# Substitutions in a nanobody against a DUF2190 domain-containing protein

The target is a DUF2190 domain-containing protein from Rhodobacterales.

Target sequence: MTMFKTPYAKGLLTPPTPYVAGAEMVAIYTFAFTKAYSAATDIIELGPLPGGAKLTGATLIGDGLGALTADVGLMTGESGALADSEGSQRALTTALLFDAASVNDNESNATLGACLGIPAEIAARGIGATLSGNVAAGAAKTLTLLLRYTF

Starting nanobody, numbered sequentially along the chain: QVQLQQSGGGLVQAGGSLRLSCAASGRDFYITYSGWFRQAPGKEREFVGGINWNDGETTYADSVRGRFTISRDDAKATVYLQMNSLKPEDTAVYYCATKVIIYEYGKYRLYTIWGQGTQVTVSS

Predicted complex (target, then binder):
Amino acid sequence: MTMFKTPYAKGLLTPPTPYVAGAEMVAIYTFAFTKAYSAATDIIELGPLPGGAKLTGATLIGDGLGALTADVGLMTGESGALADSEGSQRALTTALLFDAASVNDNESNATLGACLGIPAEIAARGIGATLSGNVAAGAAKTLTLLLRYTF
Amino acid sequence: QVQLQQSGGGLVQAGGSLRLSCAASGRDFYITYSGWFRQAPGKEREFVGGINWNDGETTYADSVRGRFTISRDDAKATVYLQMNSLKPEDTAVYYCATKVIIYEYGKYRLYTIWGQGTQVTVSS
């Protein structure tokens, strides 16, 4: 069982923040399937929704993943943590940006309702993904989340 | 509107080294992943290695692991393939491919852009 993380989820890279209030920012989190993903046990933390950020949009892009779907949304536990506050594996919450969205070589946009359903909070919150099936490790298989947000 | 320009390559003796470059240019794009591929005469194109631009994580085909190294320069939007301890069986046309996100017509779209190819010849 593996919790995969991008460098943004590990805290090694920081999403952009504006020099002025109200500017729309874009964060891009790409996960490459360099190791096999098991739908039975694995979750991917793509990166944070920064503290204070209000989502204005999200785009989910699958490439090389085949006829799979993804659930994408806020995760349990603190952004970047290895486990939730009770020491259990972190999981997706019911605050989803994408619910079974196709990742079959396509781009999907979150609905306005999904974005509005995630209010700004002071603490950064992890955004994670689970896939509907296994993904064998392979050349150039990627899952990308593009977030748009303001402060 | 995004283009890849490859450079490097040429003729080298077995045991030698070469470095290939692949520079992306254009307007308003985000690079997510780059890969190197090669195709020898009469063979299918094969994956050589790749790099995730988010974290710098690299992967390599078994045939080149330990001999080839992939790196990038974020400021120049360029990916490199350092090829060491070259063997005659490494002779091929080498292609770079880069995944980019572009905003156009109100949507973000992912494209895979291919370079023109660079001949590498390793003589005995």

Every structure and every effect on binding described here is predicted by computer rather than measured.

## Trial 1: Y33S

The Y33S mutant is predicted to be strongly affinity-reducing. In the starting design, our first reference, Tyr33 of the binder's CDR1 loop rests against target Ala32, Ala140 and Thr142. With serine, the nanobody cannot be placed reliably, probably because so small a side chain leaves that patch uncovered.

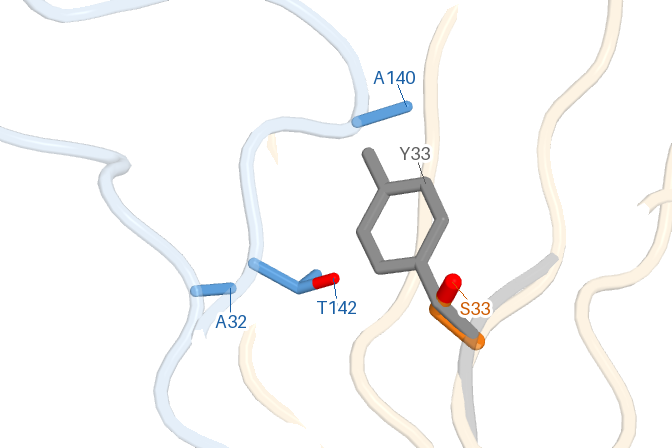
Y33S overlaid on the reference pose, with the old side chain gray, the new one orange, and target Ala32, Ala140 and Thr142 blue. These views use one predicted model apiece and draw its polar contacts as dashes; some don't hold up in repeat predictions, and the text doesn't count them.

## Trial 2: K99R

The change is K99R, and the predicted hold on the target is much looser. Lys99 in CDR3 forms a salt bridge with target Asp63 and hydrogen-bonds to Thr142 and the Ala140 backbone. Arginine keeps the charge but gives no dependable binding arrangement. Its broader tip may not fit among these partners.

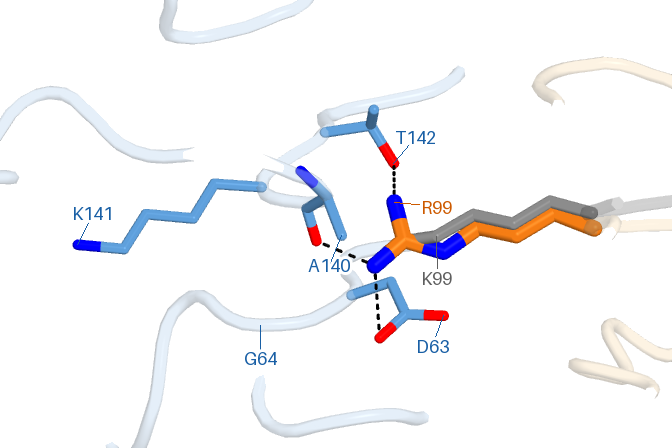
K99R beside target Asp63, Ala140 and Thr142.

## Trial 3: Y30M

If we introduce Y30M, we can expect looser binding. Tyr30 in CDR1 lies against Ile28 on a target strand, whereas methionine leaves the complex uncertain. Methionine is hydrophobic too, but a flexible chain may cover isoleucine less well than a flat ring does.

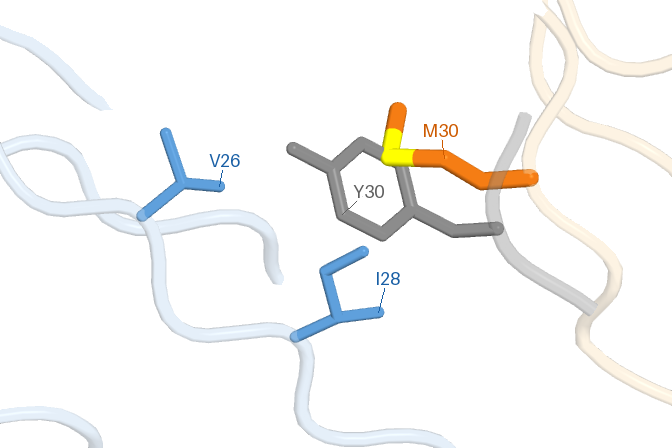
Y30M near target Val26 and Ile28.

## Trial 4: Y33W

Y33W is classed as strongly affinity-enhancing in the prediction and becomes the reference. Like tyrosine, Trp33 contacts target Ala140 and Thr142, but it trades Ala32 for packing against Ala139 and a hydrogen bond to that residue's backbone. The larger ring seems to suit this target loop, even though binder Lys99 stops packing against Ala140.

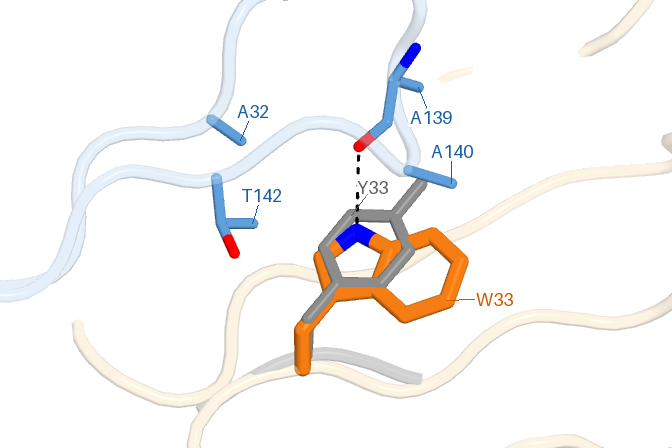
Y33W with target Ala32, Ala139, Ala140 and Thr142.

## Trial 5: Y108I

With the change Y108I, the modelled hold is far looser. In the reference, Tyr108 of CDR3 leans on target Leu146 and Arg148. Isoleucine yields no trustworthy placement, perhaps because a short, branched side chain cannot span the same surface.

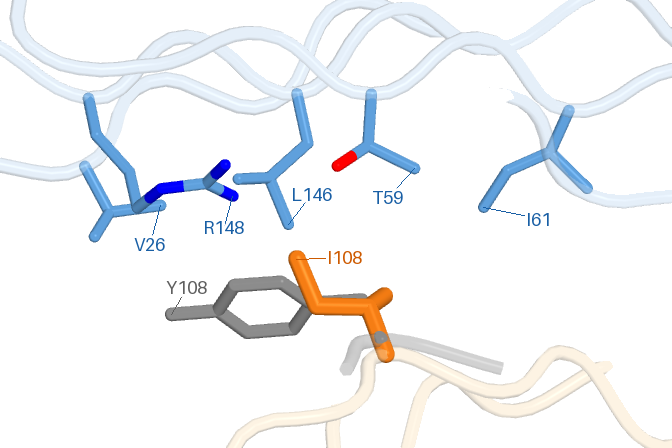
Y108I near target Leu146 and Arg148.

## Trial 6: D55G

If we introduce D55G, the prediction is tighter binding, so it joins Y33W in the reference. Asp55 in CDR2 sits against target Pro7, while glycine only grazes Pro7 and Leu13. Added packing is therefore not the explanation. Removing a charge from nonpolar surroundings may help, as may glycine's freer backbone.

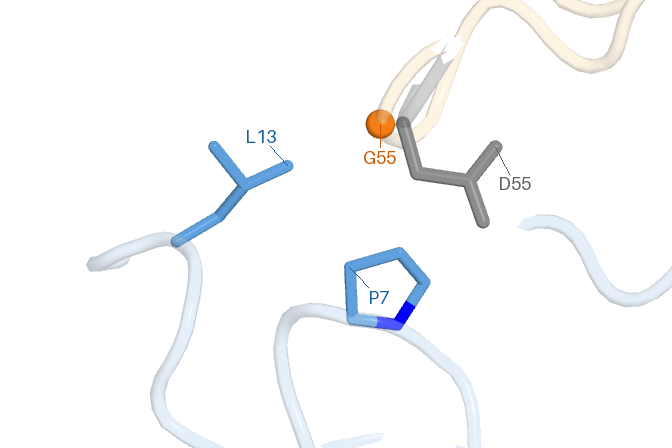
D55G beside target Pro7 and Leu13.

## Trial 7: G55F

The G55F mutant is computed to be affinity-reducing, and glycine stays. Phenylalanine settles against target Pro7 and Leu12, where glycine makes little contact. More contact is not always better: the ring may crowd the site, or CDR2 may need a bend that glycine allows.

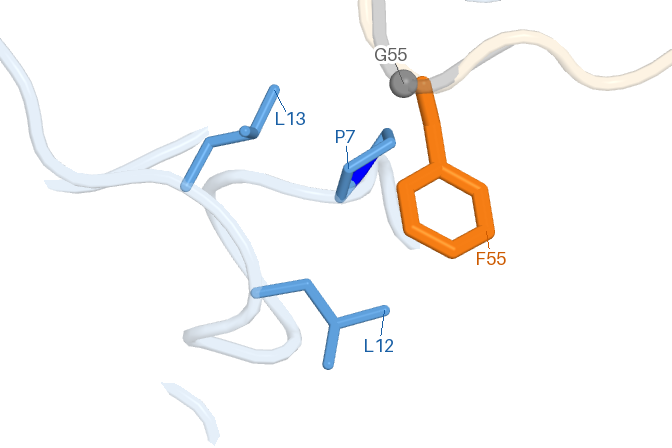
G55F with target Pro7, Leu12 and Leu13.

## Trial 8: K99D

The change K99D greatly loosens the predicted hold. Lys99 ties the binder to target Asp63, Thr142 and the Ala140 backbone, and with aspartate no convincing complex emerges. The likely cause is a shorter side chain that replaces a salt bridge with repulsion from Asp63.

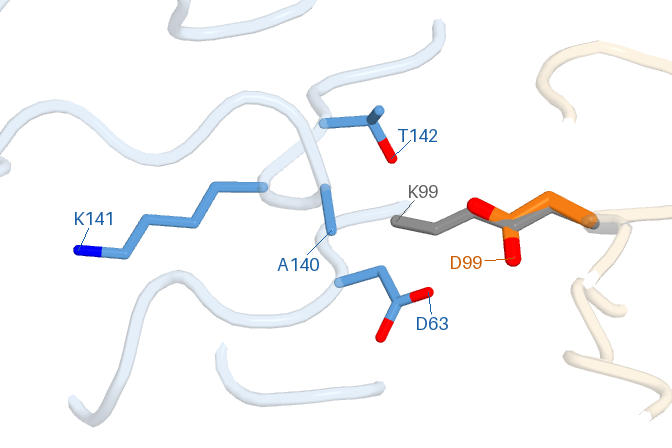
K99D overlaid on the reference pose, near target Asp63, Ala140 and Thr142.

## Trial 9: T32I

On introducing T32I, we see tighter modelled binding, and the substitution is carried into the reference. At this CDR1 position, both threonine and isoleucine contact target Thr30. Elsewhere, binder Ile101 loses its packing against target Ile28 and Leu146. These contacts do not explain the gain, although a more hydrophobic side chain may be easier to bury here.

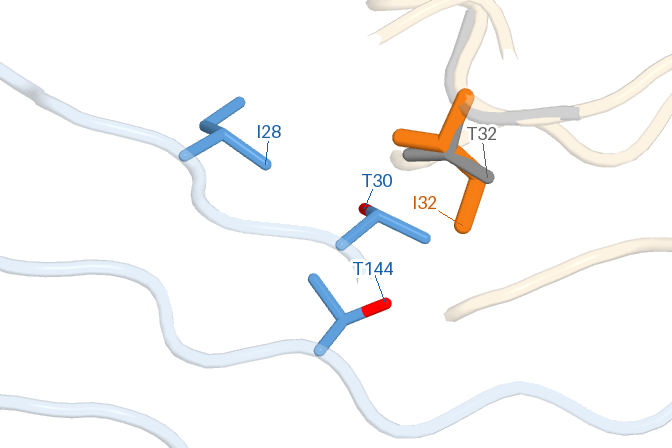
T32I among target Ile28, Thr30 and Thr144.

## Trial 10: I101E

The prediction classes I101E as strongly affinity-reducing. Ile101 in CDR3 meets target Ile61 in a nonpolar contact. Glutamate leaves the binder's position unresolved, plausibly because burying a charge against a hydrophobic strand surface is costly.

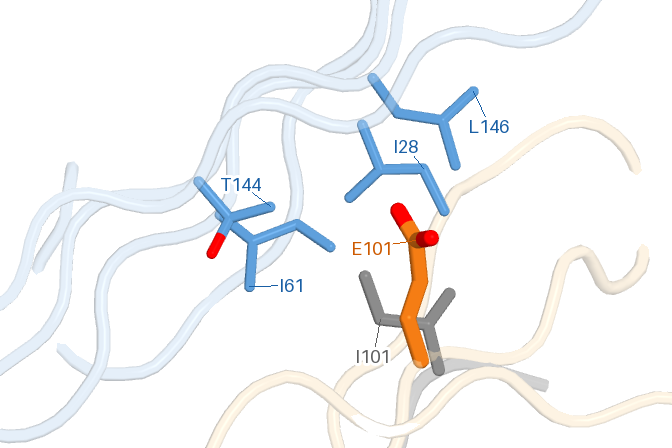
I101E overlaid on the reference pose, near target Ile28, Ile61 and Leu146.

## Trial 11: T112V

The change is T112V, and the computed hold is neither clearly tighter nor looser, so threonine stays. Either residue at this CDR3 position merely brushes target Asp63. Exchanging a hydroxyl for a methyl group appears to matter little at the edge of the interface.

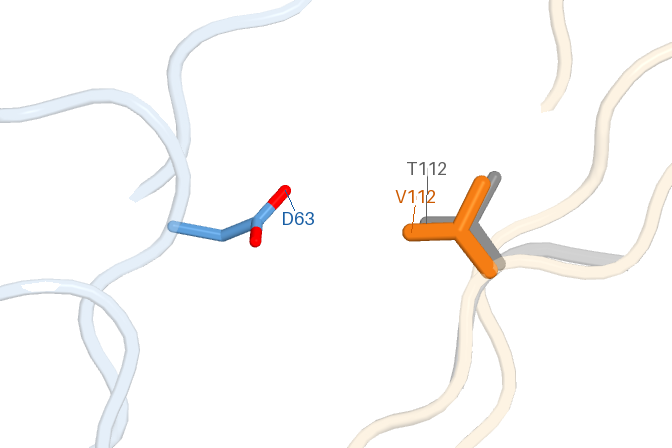
T112V beside target Asp63.

## Trial 12: W33D

If we introduce W33D, we can expect far looser binding. Binder Trp33 covers target Ala139, Ala140 and Thr142 and hydrogen-bonds to the Ala139 backbone. Aspartate gives no well-defined complex, presumably because it offers neither the broad ring nor its hydrogen-bond donor.

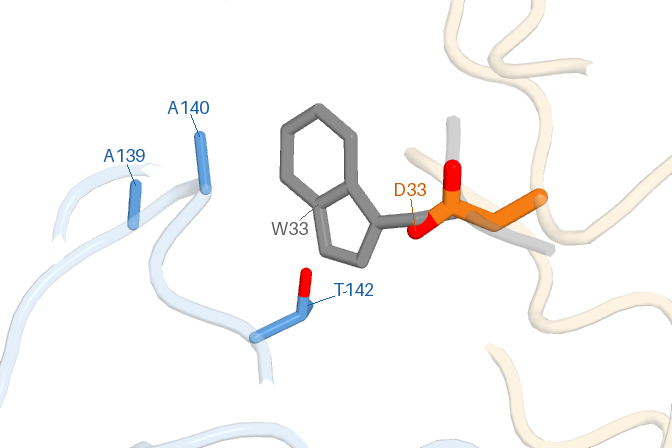
W33D with target Ala139, Ala140 and Thr142.

## Trial 13: K107R

The K107R mutant is predicted to be roughly affinity-neutral and is not kept. Binder Lys107, in CDR3, has no lasting contact with the target. Arginine just reaches target Glu107 and Asn109, apparently too lightly to contribute.

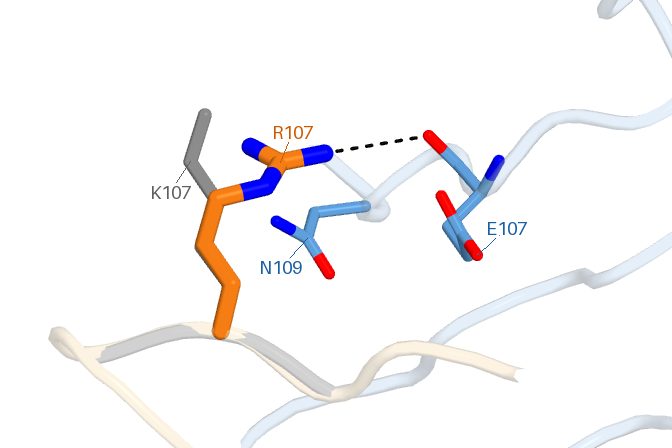
K107R near target Glu107 and Asn109.

## Trial 14: Y30W

After the change Y30W, the modelled hold is about the same, and the reference retains tyrosine. Both rings rest on target Ile28. Set beside the methionine result, this suggests that an aromatic face is useful here but that enlarging it adds little.

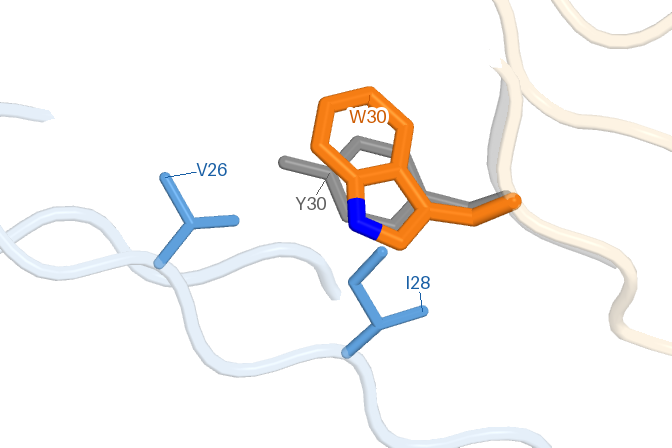
Y30W beside target Val26 and Ile28.

## Trial 15: Y108Q

If we introduce Y108Q, much looser binding is predicted. Binder Tyr108 lies across target Leu146 and Arg148, while the glutamine variant cannot be positioned with confidence. Since neither polar glutamine nor nonpolar isoleucine stands in for tyrosine, the ring's shape and reach probably matter.

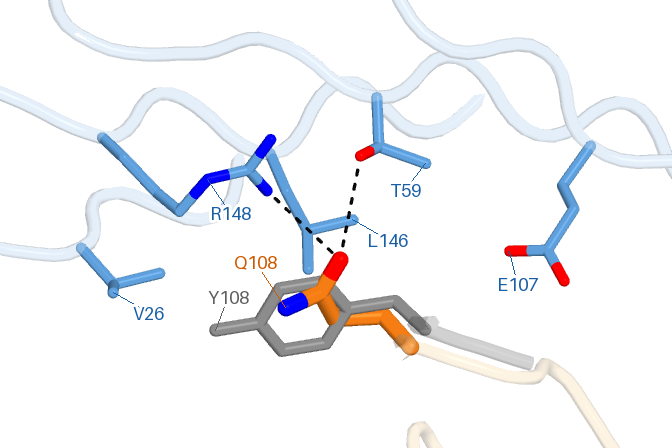
Y108Q with target Leu146 and Arg148.

## Trial 16: Y30D

Y30D is computed to be strongly affinity-reducing. Aspartate still contacts target Ile28, as tyrosine does, so contact alone does not account for the drop. A small, charged group is probably a poor partner for isoleucine, which fits the milder loss with methionine and the tolerance of tryptophan.

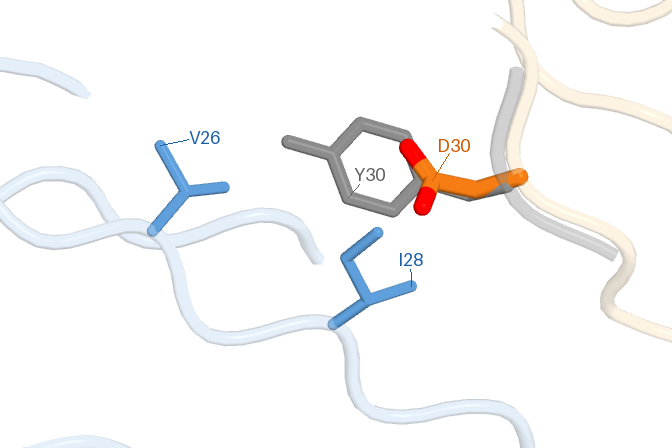
Y30D near target Val26 and Ile28.

## Trial 17: R109K

The change R109K leaves the predicted hold essentially steady, and arginine stays. Arg109 in CDR3 lies against target Glu107 and forms a salt bridge with it. Lysine keeps the packing and the positive charge without the bridge, suggesting that this particular pairing adds little.

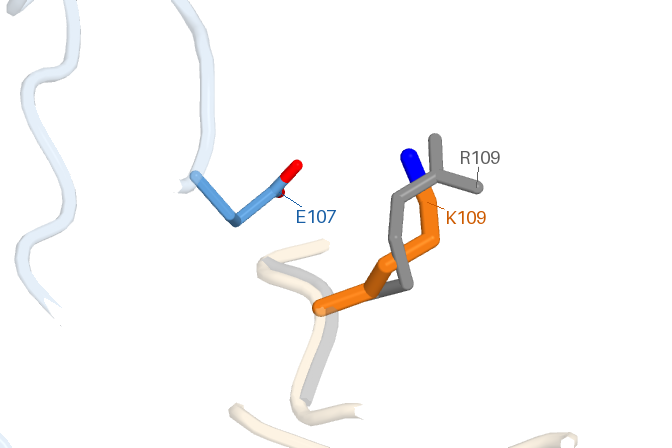
R109K beside target Glu107.

## The final design and what the target favors

The best design is the reference reached in trial 9, T32I + Y33W + D55G. It is predicted to bind far more tightly than the starting nanobody, and its interface is modelled with confidence.

Final sequence: QVQLQQSGGGLVQAGGSLRLSCAASGRDFYIIWSGWFRQAPGKEREFVGGINWNGGETTYADSVRGRFTISRDDAKATVYLQMNSLKPEDTAVYYCATKVIIYEYGKYRLYTIWGQGTQVTVSS

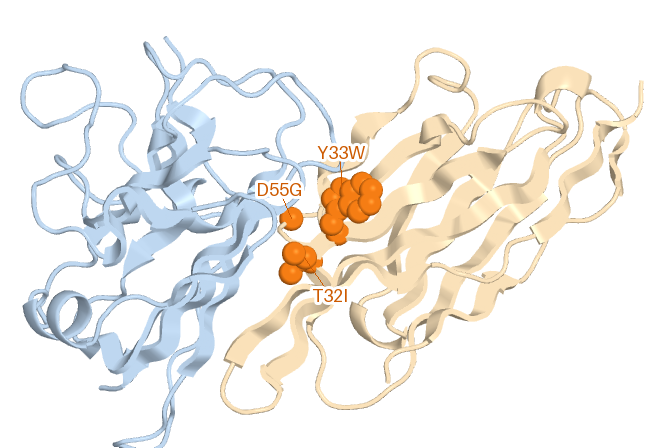
The whole final complex, with the target pale blue, the binder pale orange, and side chains that differ from the start as orange spheres.

The predictions favor aromatic and hydrophobic side chains around a closely fitted lysine. On the binder, position 33 does best with tryptophan against the target's Ala139–Ala140 loop, and position 99 prefers lysine, even over arginine, opposite target Asp63. Position 30 takes tyrosine or tryptophan against target Ile28, and position 108 favors tyrosine across target Leu146 and Arg148. Isoleucine suits positions 32 and 101, facing target Thr30 and Ile61 respectively, and glycine is the best residue tried at 55.

Binder Asn52 and Asn54 also hydrogen-bond to the backbone of a target strand, Glu57 bonds to target Thr34, and Leu110 rests on target Ile61 and Asp63, though no trial tests their importance. Binder positions 107, 109 and 112 accept conservative substitutions with little predicted effect.

The predictions argue against removing the rings at binder positions 30, 33 and 108, placing a bulky ring at 55, or putting acidic side chains at 30, 33, 99 or 101.